# A minibinder against the ribonuclease VapC

The starting design is a 75-residue minibinder with three helices, set against the ribonuclease VapC from Bacteroidota.

Target sequence: MDKKALILCDTNIIVDYFREDPTIRKELDHIGFDRLSISAVTEAELYQGMYKKETRATKELINKFSIIHIDKYISQRFTQLLFEYYGGRLLIGDAAIAATALDMDLQLYTRNTKDFKFIKGIRLYKPKTNKIPTGH

Starting design: MTAEEKLAELKALYEKAKAVNDKLDGANPEAHKAKNEISAQVLSKEPSVKNGGDIPEEEYLELKAEILSFLAKYG

Here is the predicted structure of the unmutated complex.
């Protein structure tokens, strides 16, 4: 039986899911929550950005995902990424998410592929449910 | 065993695997990769258990065996 690899979602994917974006909702349902993960940094960003009235809903949202914590290896890669990509192109939160994906060898699901695609070794998840542009 | 008991055992075994890999201190990339694959599988069980779900017996036994194999190989 084949093992299913986790997919790491960036913070914006989770925000879009919370706001019931139909594209994101369909894609995460297709993947299945047993394969979906977030960084502890994403959890922190969600708490930082929530309104007080959203506290319960935010905790319930986070509980749907596997949470990948920052150990010493992810931490070392995180600082290495910021050193390698100095000059402001790679923000601290994005660096932590990228370090997690790289160390754990996970595909990263993001709508902001330009913010990550320059990172050596990064694997970006390609959505399956939005593959066909209409006759443009 | 309850799902909570299965998860607690798997986490305890994973902590042993993590300790073995930490002792190698990055000198064995194959062990580091295997430890991370174990971590992902253990972590993937947490949302289901938190929401009252089970860990199917076959998945539990397979993951347990995988961690024990890691410990035998690298420990």
């Amino acid at each position: 039986m084949d093992k299913k690899a986790l997919i790491l979602c960036d913070t914006n994917i989770i925000v879009d899911y919370f706001r019931e974006d139909p594209t994101i909702r369909k894609e995460l349902d297709h993947i299945g929550f047993d394969r979906l993960s977030i960084s502890a940094v994403t959890e922190a960003e969600l708490y930082q950005g929530m309104y007080k009235k959203e506290t319960r809903a935010t905790k319930e949202l986070i509980n749907k995902f596997s949470i990948i914590h920052i150990d010493k290896y992810i931490s070392q890669r995180f600082t290495q990424l910021l050193f390698e990509y100095y000059g402001g192109r790679l923000l601290i939160g994005d660096a932590a998410i990228a370090a997690t994906a790289l160390d754990m060898d996970l595909q990263l699901y993001t709508r902001n592929t330009k913010d990550f695609k320059f990172i050596k070794g990064i694997r970006l998840y390609k959505p399956k449910t939005n593959k066909i542009p209409t006759g443009h | 065993m309850t799902a909570e008991e299965k998860l607690a055992e798997l986490k305890a075994l994973y902590e042993k695997a993590k300790a073995v890999n930490d002792k190698l201190d990055g000198a064995n990339p194959e062990a580091h990769k295997a430890k991370n694959e174990i971590s992902a599988q253990v972590l993937s069980k947490e949302p289901s258990v938190k929401n009252g779900g089970d860990i199917p017996e076959e998945e539990y036994l397979e993951l347990k065996a995988e961690i024990l194999s890691f410990l035998a190989k690298y420990g």

Helix 2 supplies most of the interface. Its His32 and Asn36 hydrogen-bond to target Asp103, Ala40 rests on target Leu6, Leu43 makes a backbone hydrogen bond to target Ser66, and Pro47 lies against target Lys64 and Phe65. Binder Asp22 hydrogen-bonds to target Tyr73, while binder Asp25, Lys35 and Glu66 form salt bridges with target Lys72, Asp71 and Lys3, respectively.

All structures and binding effects here come from computation, not experiment. Each mutant is built on and compared with the reference, the best design so far.

## 1. P47I

P47I is predicted to improve binding. In helix 2, proline touches target Lys64 and Phe65, whereas isoleucine reaches target Phe33, Asp34, Phe65 and Ser66. Broader packing and a restored backbone NH in the helix may both help. Binder Lys33 also gains a salt bridge to target Asp105. This mutant becomes the reference.

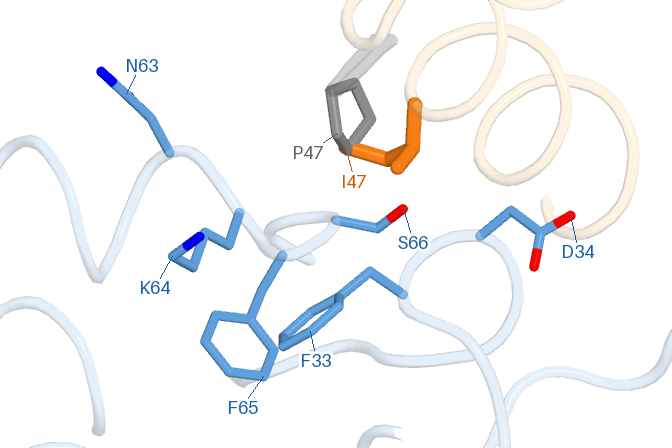
P47I, with the old side chain in gray, the new one in orange and target residues, including Phe33, Asp34 and Phe65, in blue. In every panel, a dashed line is a polar contact in that particular model; the text goes by what most predictions agree on, which may be fewer bonds.

## 2. K33Y/E66K

K33Y/E66K scores far below the reference. Tyr33 gives up the salt bridge to target Asp105 and only grazes target Asp103. In helix 3, Lys66 loses the pairing with target Lys3 and finds no lasting partner. Lost charge complementarity is a plausible cause, though the two replacements cannot be separated. Neither is kept.

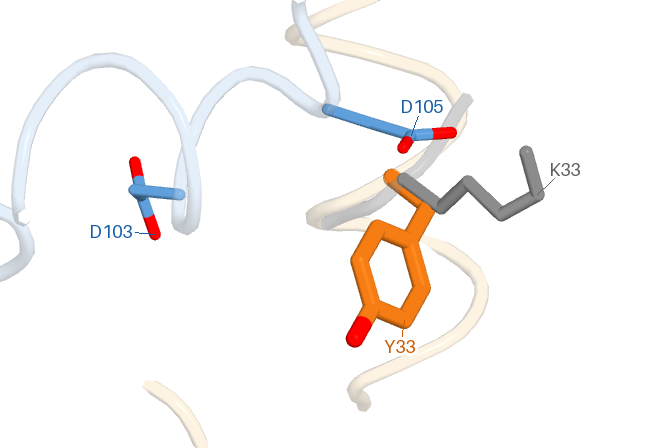
K33Y beside target Asp103 and Asp105.

## 3. H32V

With H32V, predicted affinity is much lower, and the mutant is dropped. Binder His32 lies against target Tyr73 and Asp103 and hydrogen-bonds to the latter. Valine offers neither a ring nor a donor, which suggests that this combination anchors helix 2. The mutant's pose is too uncertain for its contacts to be read.

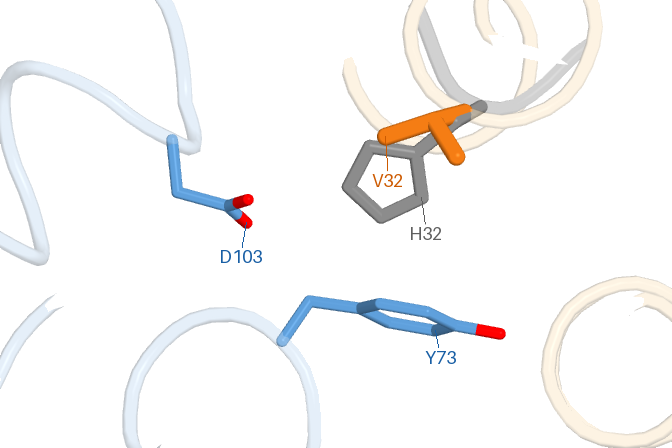
H32V with target Tyr73 and Asp103.

## 4. D25P/E58D

D25P/E58D is predicted to bind worse and is set aside. Proline in the loop after helix 1 removes the salt bridge to target Lys72 and restricts the backbone. In helix 3, Glu58 has no lasting contact, and Asp58 just brushes target Met1. The loop replacement is the likelier cause, but it is not tested alone.

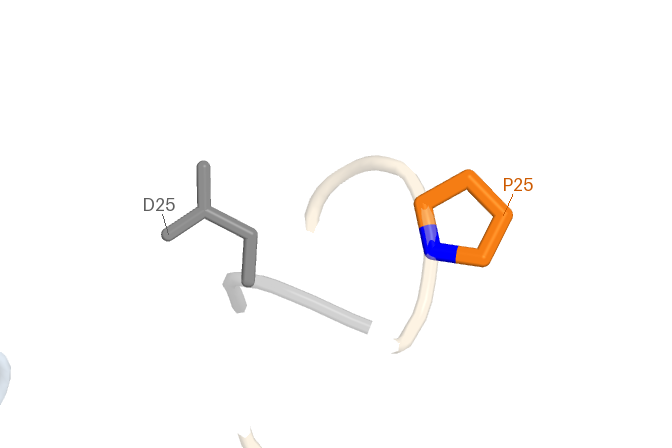
D25P, with the old binder overlaid on the new pose and no target residue near enough to draw.

## 5. G26F/I47Q

G26F/I47Q scores above the reference and takes its place. Where the loop's glycine hardly reaches target Tyr73, Phe26 lies against target Lys72, Tyr73 and Gln76. Gln47 leaves target Phe33 and Ser66, stays against target Asp34 and Phe65, and hydrogen-bonds to the target backbone at Asn63 and Lys64. Target Tyr73 also trades its hydrogen bond with binder Asp22 for bonds with binder Asn21 and Asp25. The added aromatic surface, the new polar contacts or both could account for the gain.

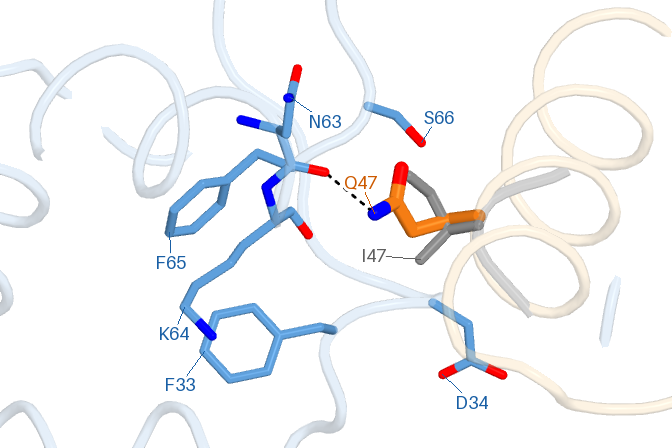
I47Q among target Phe33, Asp34, Asn63, Lys64 and Phe65.

## 6. N21I

N21I is predicted to impair binding, so Asn21 stays. Isoleucine at this helix 1 position keeps the backbone hydrogen bond to target Tyr73 and touches that residue, but cannot make the amide's side-chain bond. Nonpolar contact appears to be a poor substitute here.

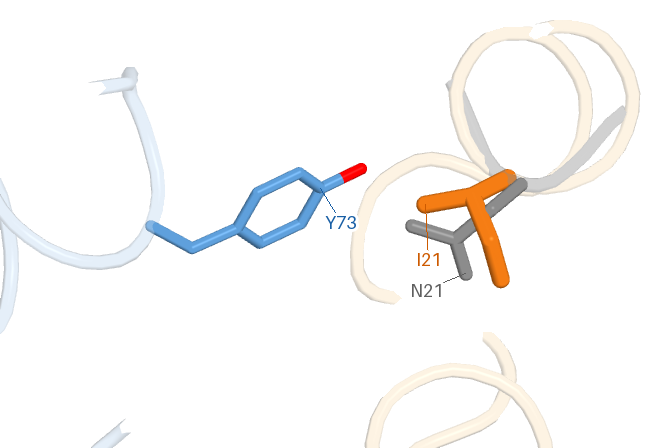
N21I next to target Tyr73.

## 7. S44W

Predicted affinity is lower for S44W, which is not retained. Binder Ser44 hydrogen-bonds to the backbone of target Asp34. Tryptophan instead spreads over target Ala5, Asp34 and Arg35, and neighbouring binder Leu43 loses its backbone bond to target Ser66. The bulky ring may nudge helix 2 out of position, at a cost that new bonds from binder Lys50 and Asn51 do not repay.

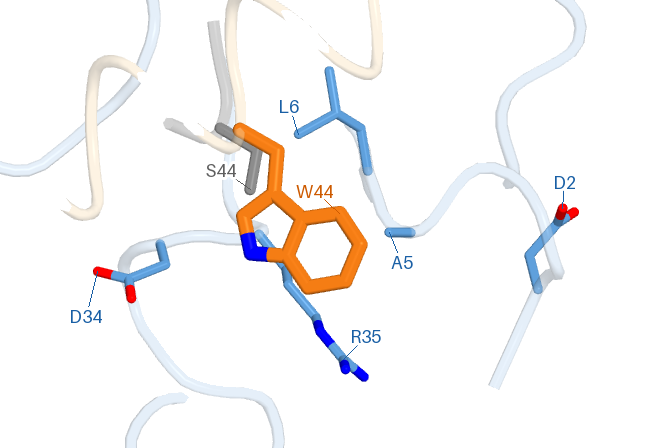
S44W with target Ala5, Asp34 and Arg35.

## 8. Q47L/S48T

Q47L/S48T scores below the reference, which stands. Leu47 touches target Asp34, Lys64 and Phe65 but cannot reproduce glutamine's hydrogen bonds to the target backbone. Thr48 loses serine's bond to target Asp34 and keeps only a marginal contact. Both replacements remove polar interactions from this end of helix 2, and either may be responsible.

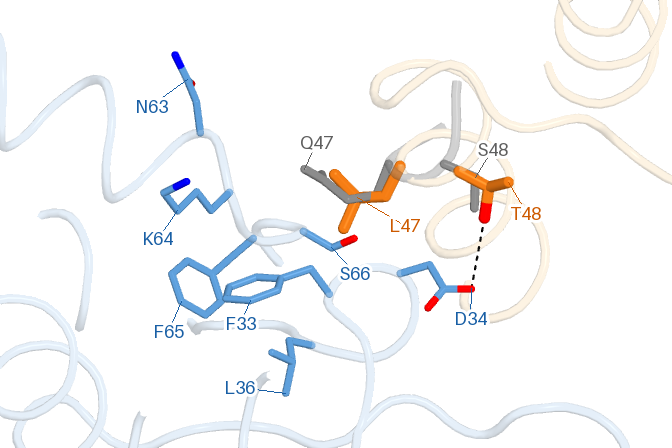
Q47L/S48T near target Asp34, Asn63, Lys64 and Phe65.

## 9. N36G/E59S

N36G/E59S is predicted to bind far worse and is discarded. Binder Asn36 bonds to the side chain and backbone of target Asp103 and lies against target Met104. Glycine keeps only a faint touch on that methionine and may loosen helix 2. Binder Asn21 and Asp25 also lose hydrogen bonds to target Tyr73. Position 59 has no steady contact either way, so N36G is the probable, though unisolated, cause.

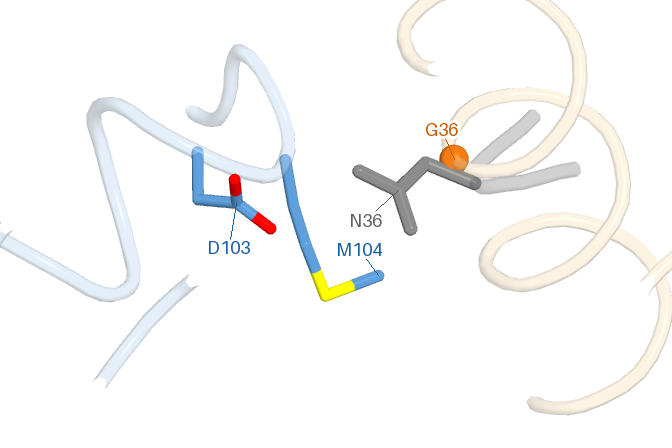
N36G opposite target Asp103 and Met104.

## 10. D25F/A40T

D25F/A40T is predicted to impair binding severely, and neither replacement is kept. Phe25 contacts target Lys72 and Tyr73 but forfeits the salt bridge to the first and the backbone bond to the second. Binder Phe26 also comes off target Lys72. Thr40 meets target Leu6 as alanine does. The loop changes offer the clearer explanation, although threonine's branching may also suit helix 2 poorly.

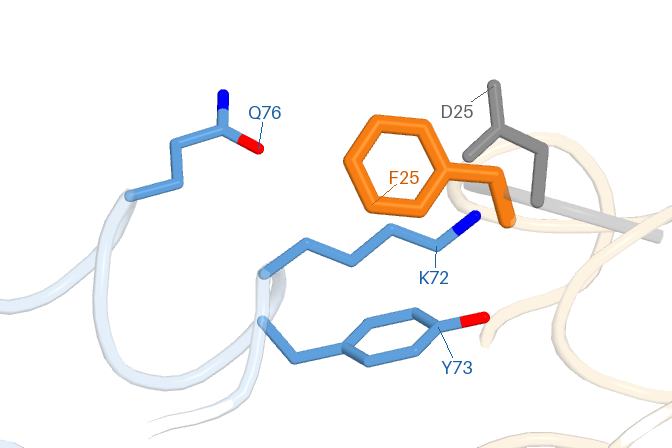
D25F with target Lys72, Tyr73 and Gln76.

## 11. Q41V

Q41V scores about level with the reference, so Gln41 remains. Neither side chain holds a steady target contact in this comparison, which fits a tolerant position on helix 2. Binder Lys50 gains contact with target Asn63, including a hydrogen bond to its backbone, without evident benefit.

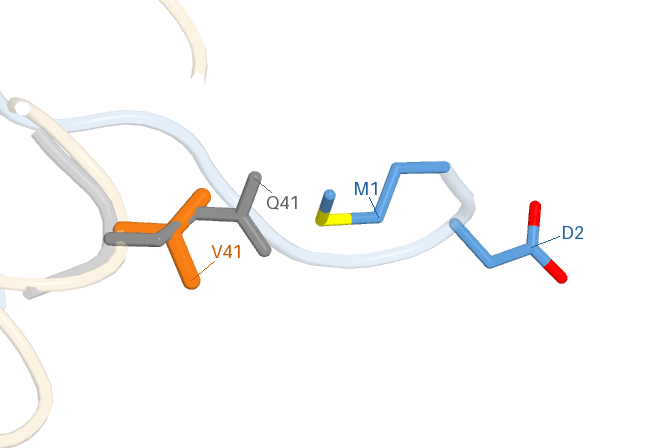
Q41V near target Met1 and Asp2.

## 12. F26V/L43I

For F26V/L43I, predicted affinity is far lower, and the reference is unchanged. Val26 retains target Tyr73 but not Lys72 or Gln76, and binder Asp25 loses its salt bridge and backbone bond. Ile43 still touches target Leu6 but gives up leucine's packing and backbone bond with target Ser66. Two separate patches thin out together, so the loss cannot be assigned to one.

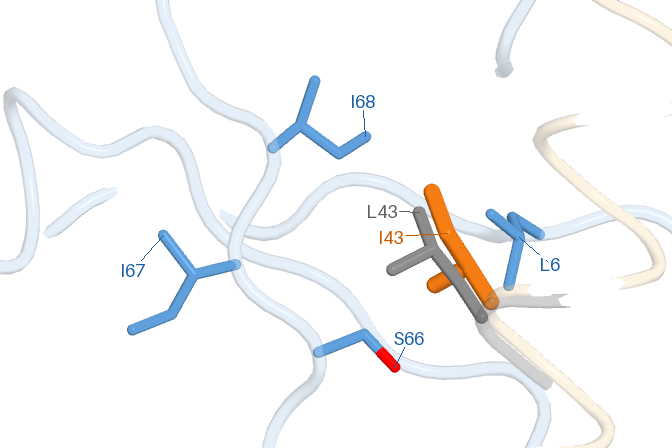
L43I with target Leu6, Ser66 and Ile68.

## 13. S39F/A40S

S39F/A40S is predicted to bind better and becomes the reference. In the middle of helix 2, Ser39 scarcely reaches target Met104, while Phe39 settles against it. Ser40 preserves alanine's contact with target Leu6. Aromatic rings pair well with methionine, making Phe39 the more likely source of the gain, but the replacements are only tested together.

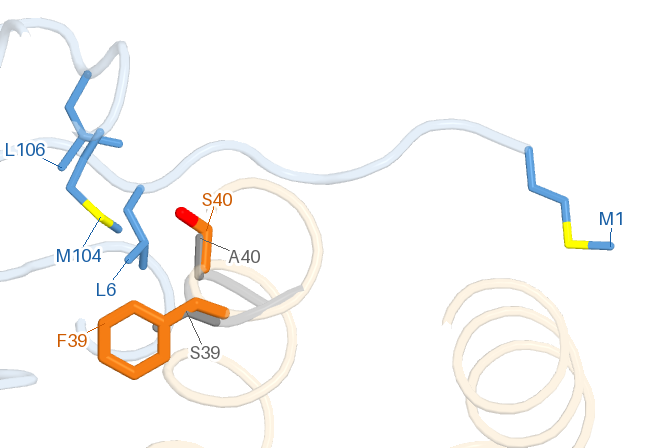
S39F/A40S with target Leu6, Met104 and Leu106.

## 14. E58M

E58M leaves predicted affinity essentially unchanged and is not adopted. Neither glutamate nor methionine at this helix 3 position keeps a contact with the target, so exchanging charge for a nonpolar chain seems to matter little.

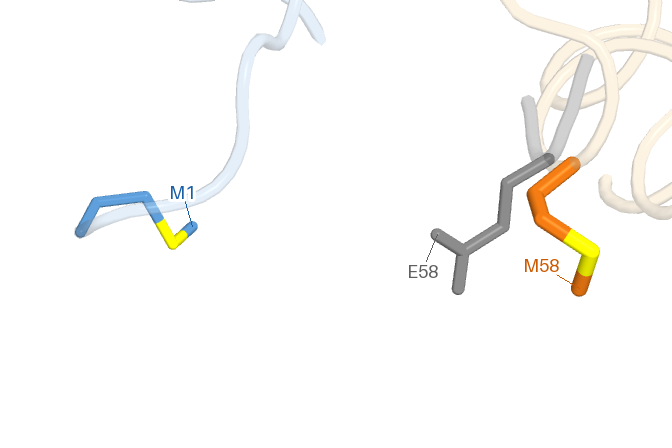
E58M near target Met1.

## 15. N21I/D22L

N21I/D22L scores well below the reference, a large drop, and is rejected. Ile21 again lacks the side-chain hydrogen bond to target Tyr73. Leu22 lies against that tyrosine, which Asp22 only skims, but binder Asp25 loses its backbone bond to it and binder Phe26 leaves target Lys72. N21I alone already scores below an earlier reference, and Leu22 may add to the disturbance of the loop.

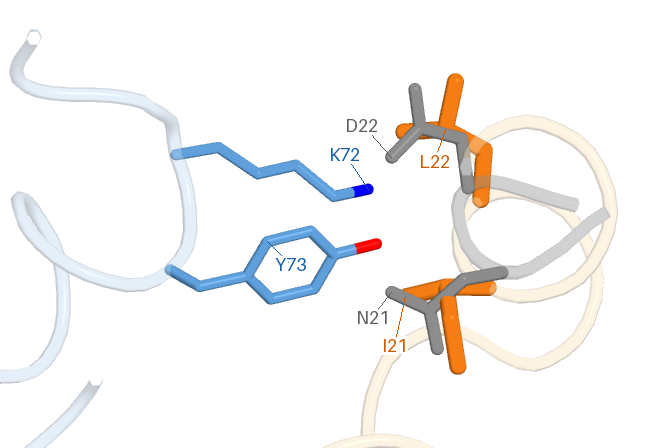
N21I/D22L beside target Lys72 and Tyr73.

## 16. L43D

L43D is predicted to bind much worse, so Leu43 stays. Aspartate still touches and hydrogen-bonds to target Ser66, but leucine's backbone bond and its contact with target Leu6 are gone. Binder Gln47 also loses its bonds to the target backbone. Placing a charge beside a nonpolar patch probably unsettles this stretch of helix 2.

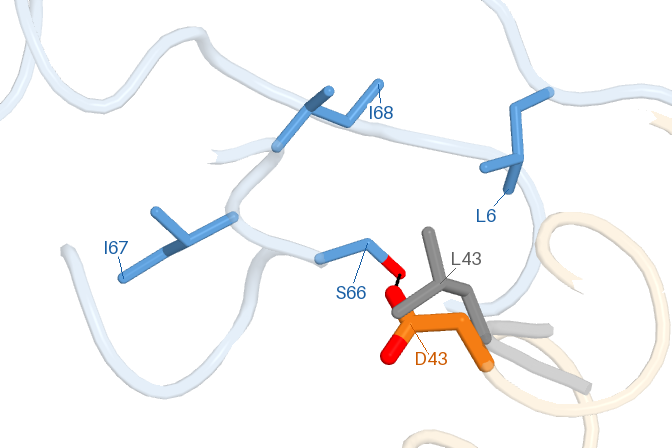
L43D among target Leu6, Ser66 and Ile68.

## 17. E58Q

E58Q is predicted to bind about as well as the reference, which is retained. Glutamine, like glutamate, finds no lasting partner on the target. The salt bridge between binder Glu66 and target Lys3 disappears without apparent cost, suggesting that it contributes little.

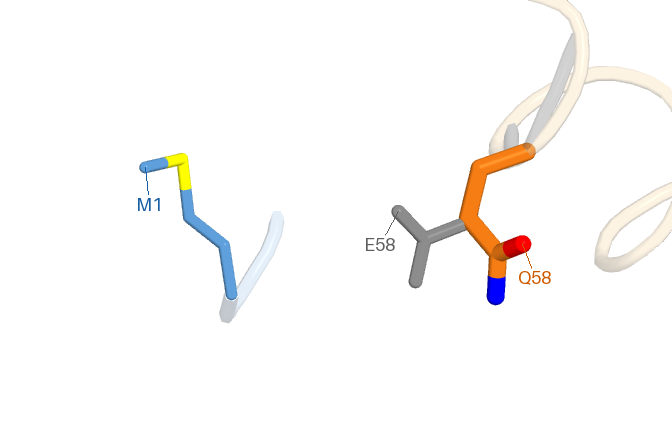
E58Q near target Met1.

## 18. H32E/E58Y

Predicted affinity is much lower with H32E/E58Y, and the mutant is not kept. Glu32 still lies against target Tyr73, but it replaces histidine's hydrogen bond with a negative charge close to target Asp103. Tyr58 makes no steady contact. Since other replacements at position 58 are neutral and H32V alone scores far lower, H32E is the likely cause.

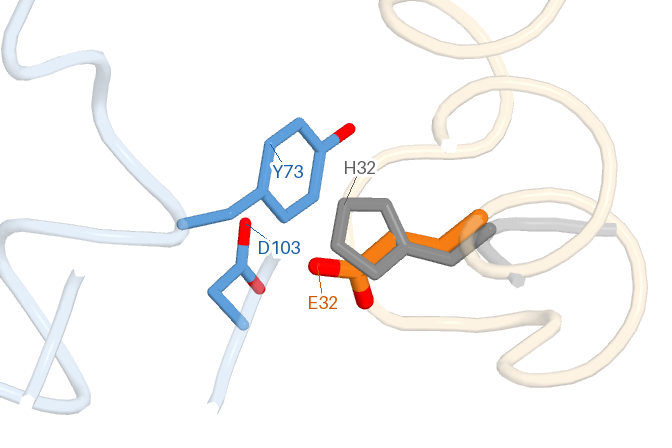
H32E with target Tyr73 and Asp103.

## The best design and what the target favors

The best design is the mutant from section 13, which carries G26F/S39F/A40S/P47Q relative to the start. It is predicted to bind far better than the starting design, and its modelled interface is confident.

Final design: MTAEEKLAELKALYEKAKAVNDKLDFANPEAHKAKNEIFSQVLSKEQSVKNGGDIPEEEYLELKAEILSFLAKYG

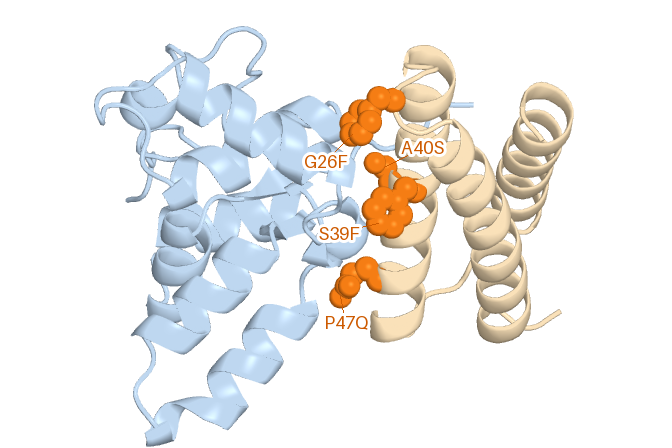
The whole final complex, with the target in pale blue, the binder in pale orange and side chains that differ from the start as orange spheres.

The predictions favor hydrogen-bond donors facing target Asp103: histidine at binder position 32, whose ring also meets target Tyr73, and asparagine at 36. Around target Lys72, Tyr73 and Gln76, they favor a mixed surface from the binder, with an amide at 21, an acid at 25 and an aromatic ring at 26.

Along the rest of helix 2, the favored pattern is phenylalanine at 39 against target Met104, a small residue at 40 and leucine at 43 against target Leu6, serine at 44 for the backbone of target Asp34, and glutamine at 47 for that of target Asn63 and Lys64. The evidence for binder positions 21, 32, 43 and 44 includes single replacements, while the preferences at 25, 26, 36, 39 and 40, and for Gln47, rest on paired ones. Binder positions 41 and 58 appear tolerant.

The predictions argue against an acid facing target Asp103 or Leu6, a bulky ring at binder position 44, and nonpolar replacements that give up hydrogen bonds to the target. Added nonpolar surface fares best in mutants that place it where the old residue contributes little.